The target was a DUF1876 domain-containing protein from an unclassified Streptomyces.

Target sequence: MVEVAGWHVEIEFDEDETHTKAAALLRLRDGAELRAHGKATRDRKDPDERRIGEELAGARALTDLAEQLTAKAQGEVKELRRQ

Starting minibinder: SKKKIIAAIRQELANNGFPEYNPGEDKLEDGESQDAIDELFWAIFEAVDDLLDDDDGDAAEVASTVISALNQSDLSDKLKSYIASRVISSIERQ

Co-folded model of the target and the binder:
Amino acid sequence: MVEVAGWHVEIEFDEDETHTKAAALLRLRDGAELRAHGKATRDRKDPDERRIGEELAGARALTDLAEQLTAKAQGEVKELRRQ
Amino acid sequence: SKKKIIAAIRQELANNGFPEYNPGEDKLEDGESQDAIDELFWAIFEAVDDLLDDDDGDAAEVASTVISALNQSDLSDKLKSYIASRVISSIERQ
Repeated sequence: MVEVAGWHVEIEFDEDETHTKAAALLRLRDGAELRAHGKATRDRKDPDERRIGEELAGARALTDLAEQLTAKAQGEVKELRRQ
Repeated sequence: SKKKIIAAIRQELANNGFPEYNPGEDKLEDGESQDAIDELFWAIFEAVDDLLDDDDGDAAEVASTVISALNQSDLSDKLKSYIASRVISSIERQ
């Protein structure tokens, strides 16, 4: 039997007149919760600027998450080598 | 310039005795809330972002703002160093 594993990343947006904030959450099987953040500034309130702001903020949050995952994995490899 | 600002923040962290946070090797202490981490991160990053938008380019002011916000918090010094490292990374990405 092959075990199927996967991650679920949830991204929520918080919007005001000039900013889009993104918060990403990933829960790992070891019980760790990683929270990542991104922000984009909008010049004006129009529907295309809102969508672009969400794309930018979301992308930045995902980049932050990837950096956190990389750092976590590198530390775990280093710990294994000490054992 | 991003490099000048980041260098000023790193220098002020060292001058104020904040330990360097080593991602992956250091662990958050028991009982520390991720919500508290998020609150302090956003308070600092929004204040820094406002200074960057003013286009006055004063790296010392940005670094002082970061240090002042960290010193007002009751979080551990290691956690403050963690938050500072995330602020630096966020500035680099902009």

All structures and outcomes described here were computed, and no affinity was measured.

Given P23->E and E46->Y, the first mutant was expected to bind less well than its parent, the starting design. Loop residue P23 had rested against target A71, and E46 in helix 2 had formed a salt bridge with target K21, which tyrosine cannot do. The mutant could not be docked reliably, leaving either swap a possible cause.

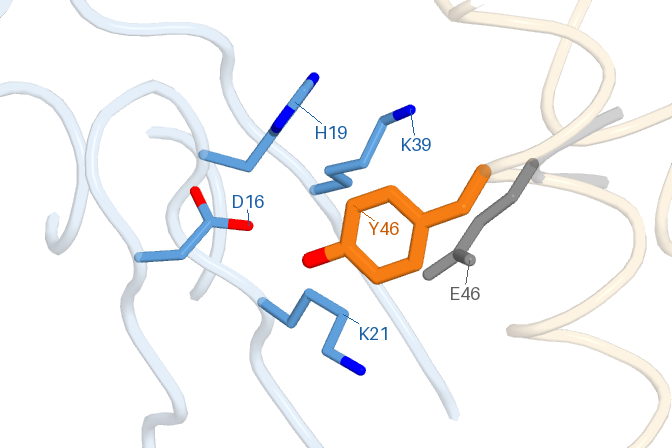
E46->Y near target K21 and K39, with the old side chain gray, the new one orange and target residues blue. The close-ups each come from a single predicted structure, whose polar contacts are dashed; the discussion ignores those that don't recur across predictions.

Consider E25->L with R86->F. Predicted affinity fell relative to the parent. Loop residue E25 had paired with target K78, while R86 in helix 4 had bonded to target H37 and D64. Both swaps put hydrophobic groups opposite charged partners, perhaps explaining why no dependable complex emerged.

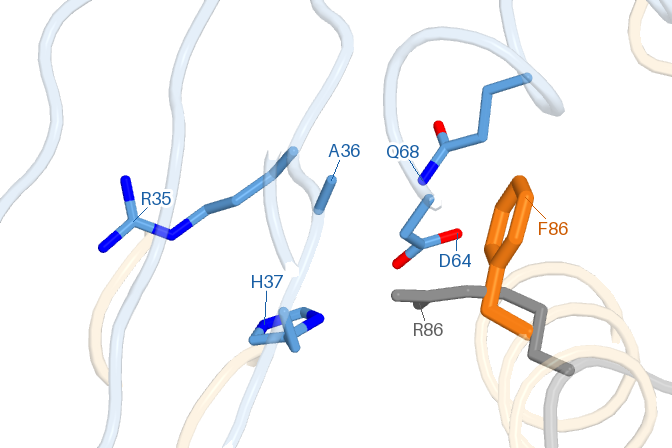
R86->F near target H37 and D64.

Q34->Y gave a far better predicted binder, which became the parent. In helix 2, glutamine had lain against target R35 alone. The larger aromatic side chain also covered L25 and hydrogen-bonded to R27 and E33 on the target's strands. Binder Y82 gained contacts with the target's R35 backbone and Q68. These gains apparently outweighed the loss of salt bridges from binder D35 and D49.

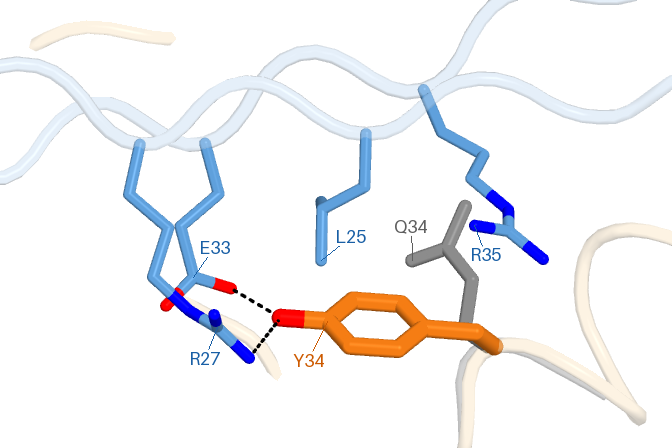
Q34->Y among target L25, R27, E33 and R35, with the old binder superimposed on the new pose.

With Y34->L, the mutant was expected to roughly equal the parent, so tyrosine stayed. Leucine gave up the hydrogen bonds but still fitted against target L25 and R35. Nonpolar packing therefore seemed to be the main contribution of this position.

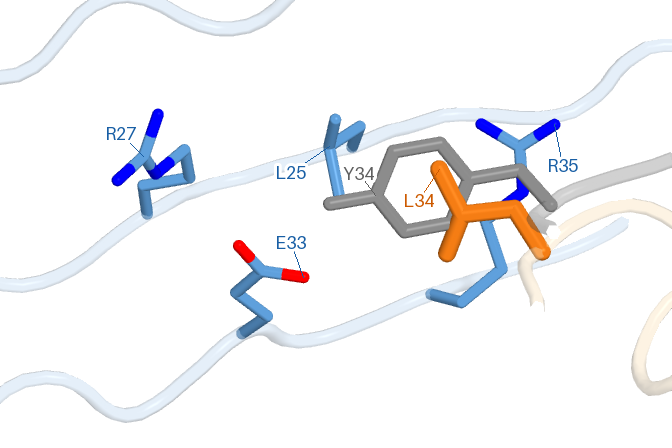
Y34->L beside target L25 and R35.

For Y34->R, predicted affinity dropped sharply. No trustworthy arrangement was found, but a positive charge would plausibly be unwelcome where tyrosine had touched target L25, R27 and R35.

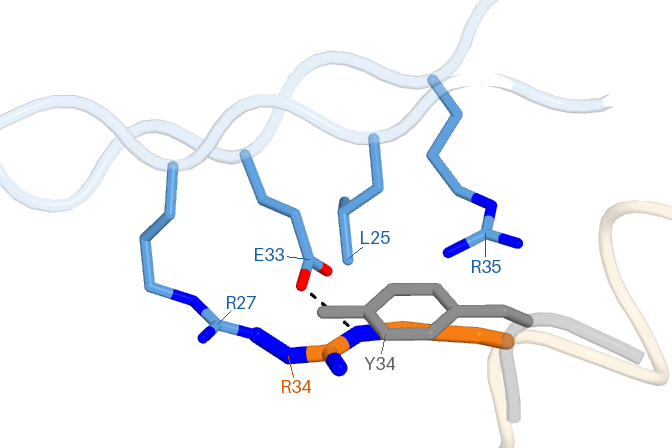
Y34->R near target L25, R27 and R35.

Y34->Q with F45->K made a far worse predicted binder. The first swap undid the earlier gain, and the second put lysine where F45, in helix 2, had grazed target K39. The starting design had docked with Q34 whereas this mutant's placement was uncertain, so repulsion between the lysines may have added to the damage.

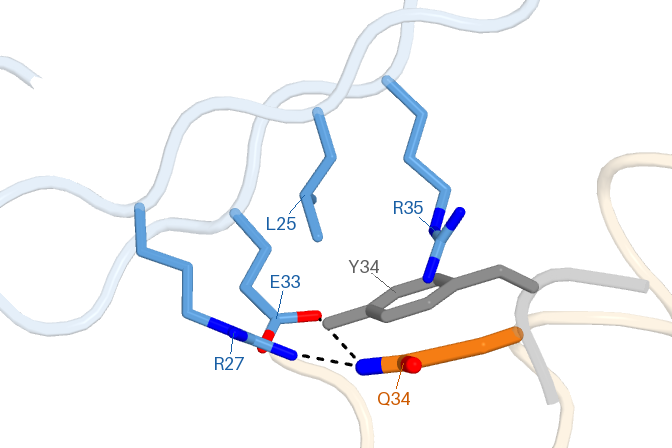
Y34->Q near target L25, R27, E33 and R35.

Given F41->T and R93->K, the mutant was expected to fall far short of the parent. In helix 2, threonine still touched target H37, though it offered less surface than the ring. In helix 4, arginine had bridged both D64 and E67 of the target helix, whereas lysine reached only E67. Binder W42 also lost contact with target K39. Either swap could have been responsible.

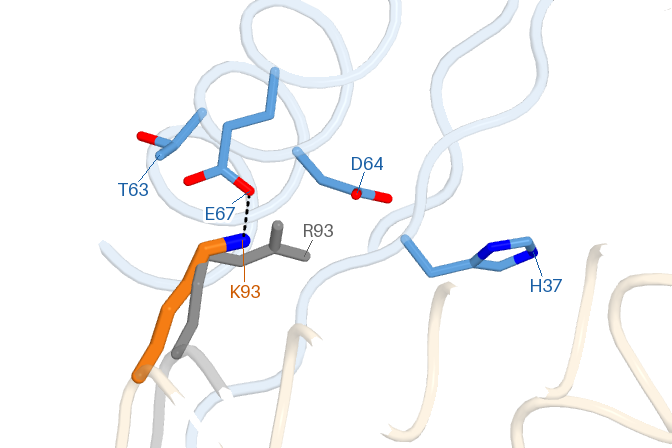
R93->K beside target D64 and E67.

Consider E46->P with R86->K. Modelled affinity was greatly lowered. K86 kept the salt bridge to target D64 and added hydrogen bonds to H37 and the R35 backbone, but P46 lost the pairing with target K21. Since proline also tends to disrupt helices, it was the likelier culprit, although it was not tested alone.

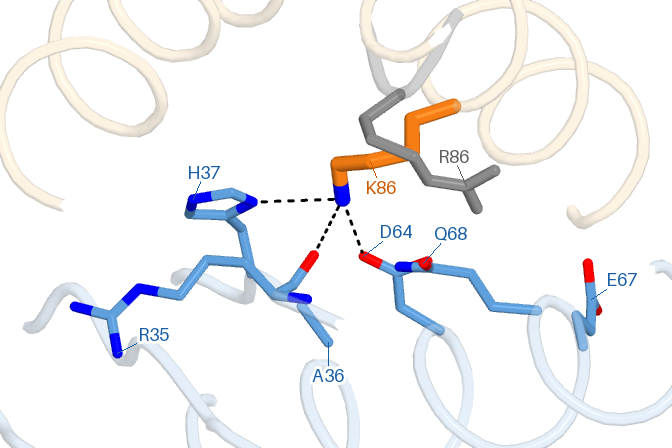
R86->K near target R35, H37 and D64.

Y34->D yielded a much poorer predicted binder. Aspartate might seem suited to the nearby target arginines, yet it made only a backbone hydrogen bond with R35 and left L25 uncovered. New contacts from binder K27 and L28 did not compensate. With either charge faring badly, the site appeared to favor hydrophobic bulk.

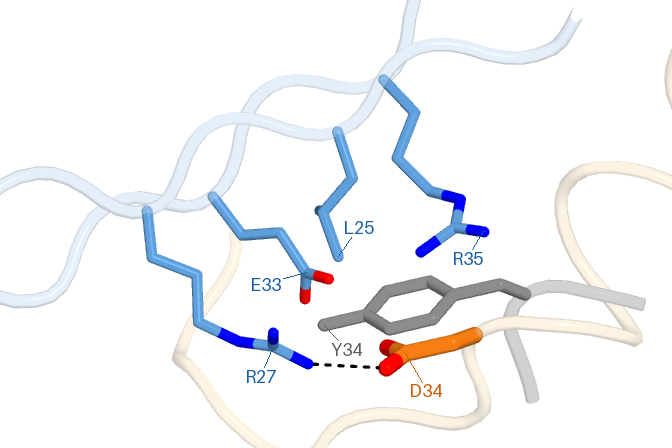
Y34->D near target L25, R27 and R35.

Carrying W42->N and R93->K, the next mutant was expected to bind far more weakly than the parent, and it had no well-defined bound position. From helix 2, the broad tryptophan ring had spanned target K21, H37, G38 and K39, a surface asparagine is too small to cover. The simultaneous loss of R93 prevented a firm verdict on W42.

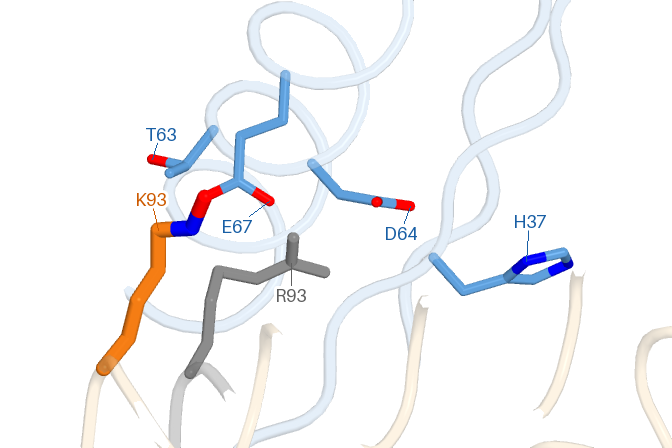
R93->K near target D64 and E67.

For Y34->F with D38->E, predicted affinity fell steeply, and docking was inconclusive. D38, in helix 2, had formed a salt bridge with target R35 and a hydrogen bond with H37. Because leucine had managed without a hydroxyl at position 34, suspicion fell on the extra length of glutamate, though the swaps were not separated.

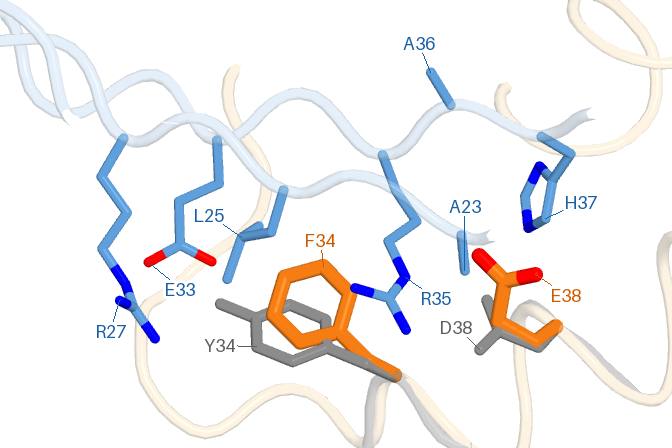
Y34->F and D38->E near target L25, R35 and H37, with the mutant superimposed on the parent's pose.

R93->S produced a worse predicted binder. Short, neutral serine made no lasting contact where arginine had paired with target D64 and E67. This lone swap suggested that a long, positive side chain was useful here.

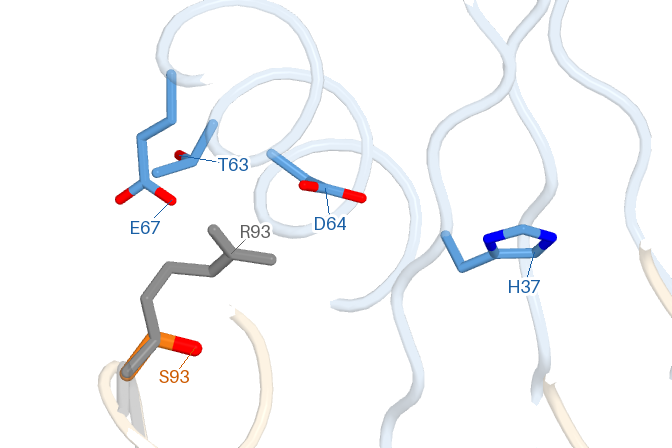
R93->S near target D64 and E67.

Given D38->T and S89->R, the mutant was expected to trail the parent by a wide margin. Threonine removed the charge that had engaged target R35, while arginine replaced a helix 4 serine that had only brushed target E67. Without a credible model of the complex, the two effects could not be disentangled.

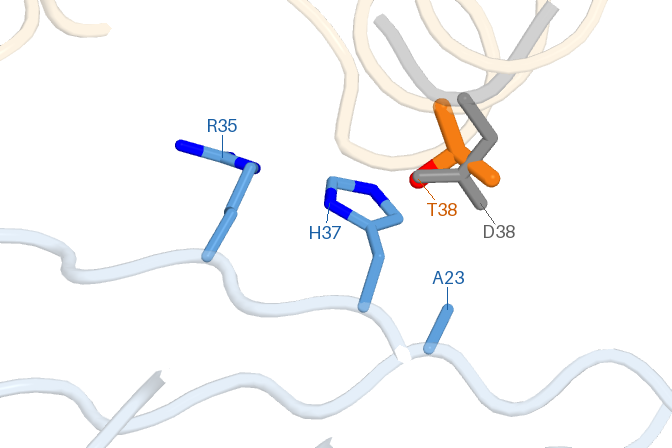
D38->T near target R35 and H37.

Consider R86->N with S89->R. Predicted affinity rose, and both swaps entered the parent. R89 took over the salt bridge to target D64 and the packing against Q68 from R86, while N86 hydrogen-bonded to the target's R35 backbone. Moving the arginine one helical turn apparently freed position 86 for a shorter polar group. Neither swap could be credited alone, but the result pointed to D38->T as the likelier problem in the previous mutant.

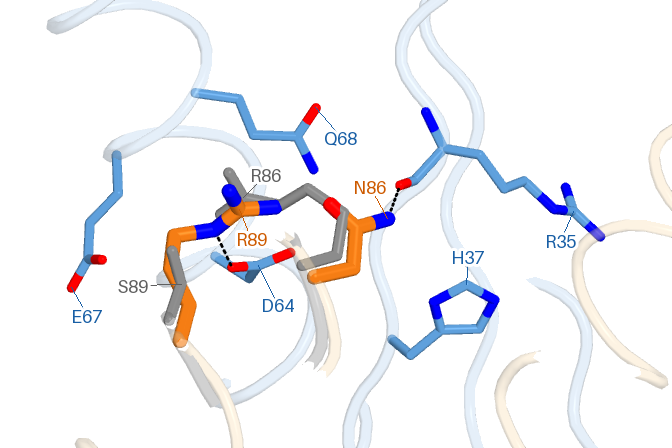
R86->N and S89->R beside target R35, D64 and Q68.

Y82->M left predicted binding about the same and was not retained. In helix 4, tyrosine had hydrogen-bonded to the target's R35 backbone and to Q68, whereas methionine just skimmed R35. The tyrosine's bonds thus looked dispensable, perhaps because binder N86 gained a hydrogen bond to target H37.

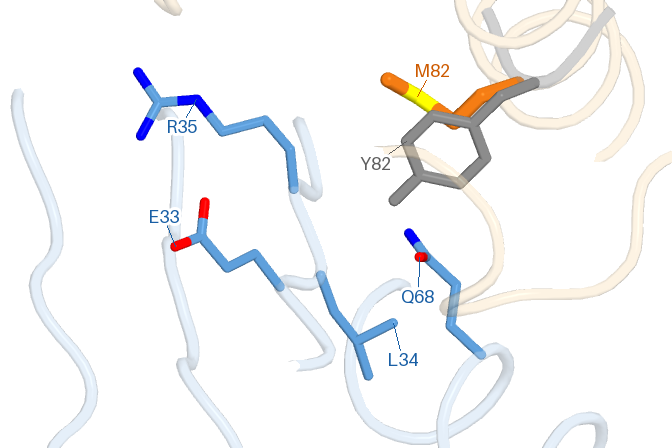
Y82->M near target R35 and Q68.

With F41->Y and I44->V, both in helix 2, the mutant was expected to surpass the parent, and it became the new one. Tyrosine lay against target H37 as phenylalanine had, and neither residue at position 44 made sustained contact with the target. The contacts did not explain the gain, nor which swap supplied it.

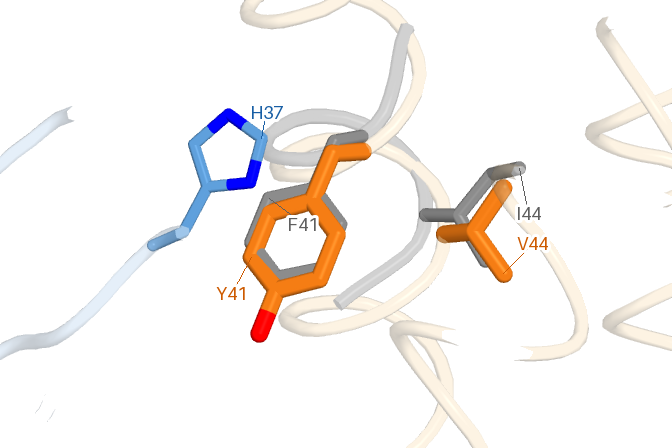
F41->Y and I44->V with target H37.

For R93->E, predicted affinity was sharply lowered. The salt bridges to target D64 and E67 vanished, and a negative charge now sat close to E67. Repulsion probably made this costlier than the neutral serine had been in an earlier parent.

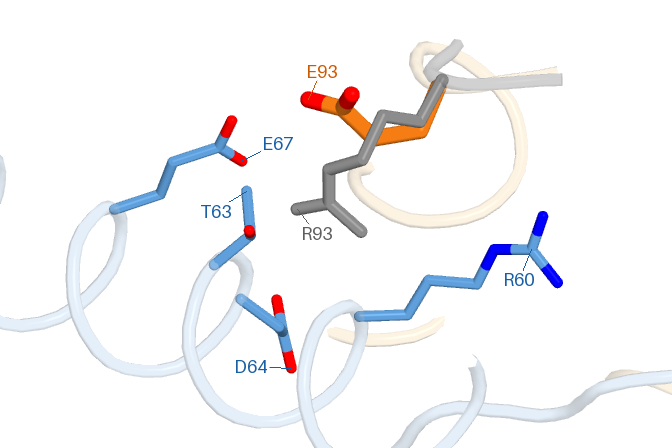
R93->E near target D64 and E67.

The best design overall carried Q34->Y, F41->Y, I44->V, R86->N and S89->R. It had a confidently modelled interface and was predicted to bind far better than the starting design.

Final sequence: SKKKIIAAIRQELANNGFPEYNPGEDKLEDGESYDAIDELYWAVFEAVDDLLDDDDGDAAEVASTVISALNQSDLSDKLKSYIASNVIRSIERQ

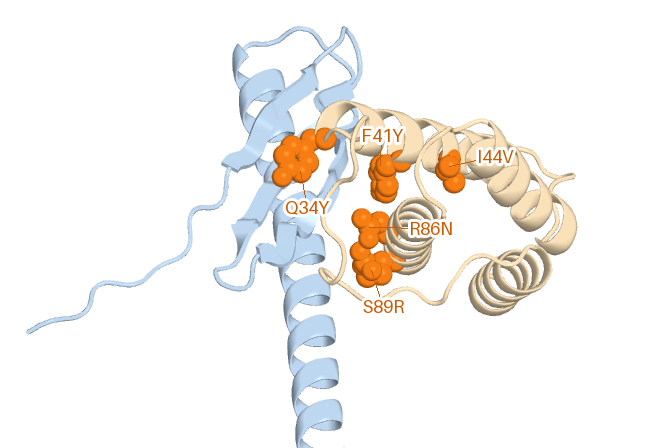
The final complex, with the target pale blue, the binder pale orange and side chains differing from the start as orange spheres.

Against the target's strands, the predictions favored a sizable, uncharged side chain at binder position 34, either tyrosine or leucine, to cover target L25 and R35. Along the same helix they favored aspartate at 38 for target R35 and H37, despite nearby E12, aromatic rings at 41 and 42 over the surface around H37, and glutamate at 46 for K21. The evidence for these last four positions was less direct, since each was changed only alongside another.

Against the target's helix, the predictions favored arginines at binder positions 89 and 93 to engage the acidic D64 and E67. Asparagine at 86, paired with R89, reached the target's R35 backbone, while position 82 accepted tyrosine or methionine. The clearest things to avoid were a charge at 34 and a short or acidic residue at 93. More tentatively, the predictions also argued against replacing D38, shrinking the rings at 41 and 42, or putting proline into helix 2.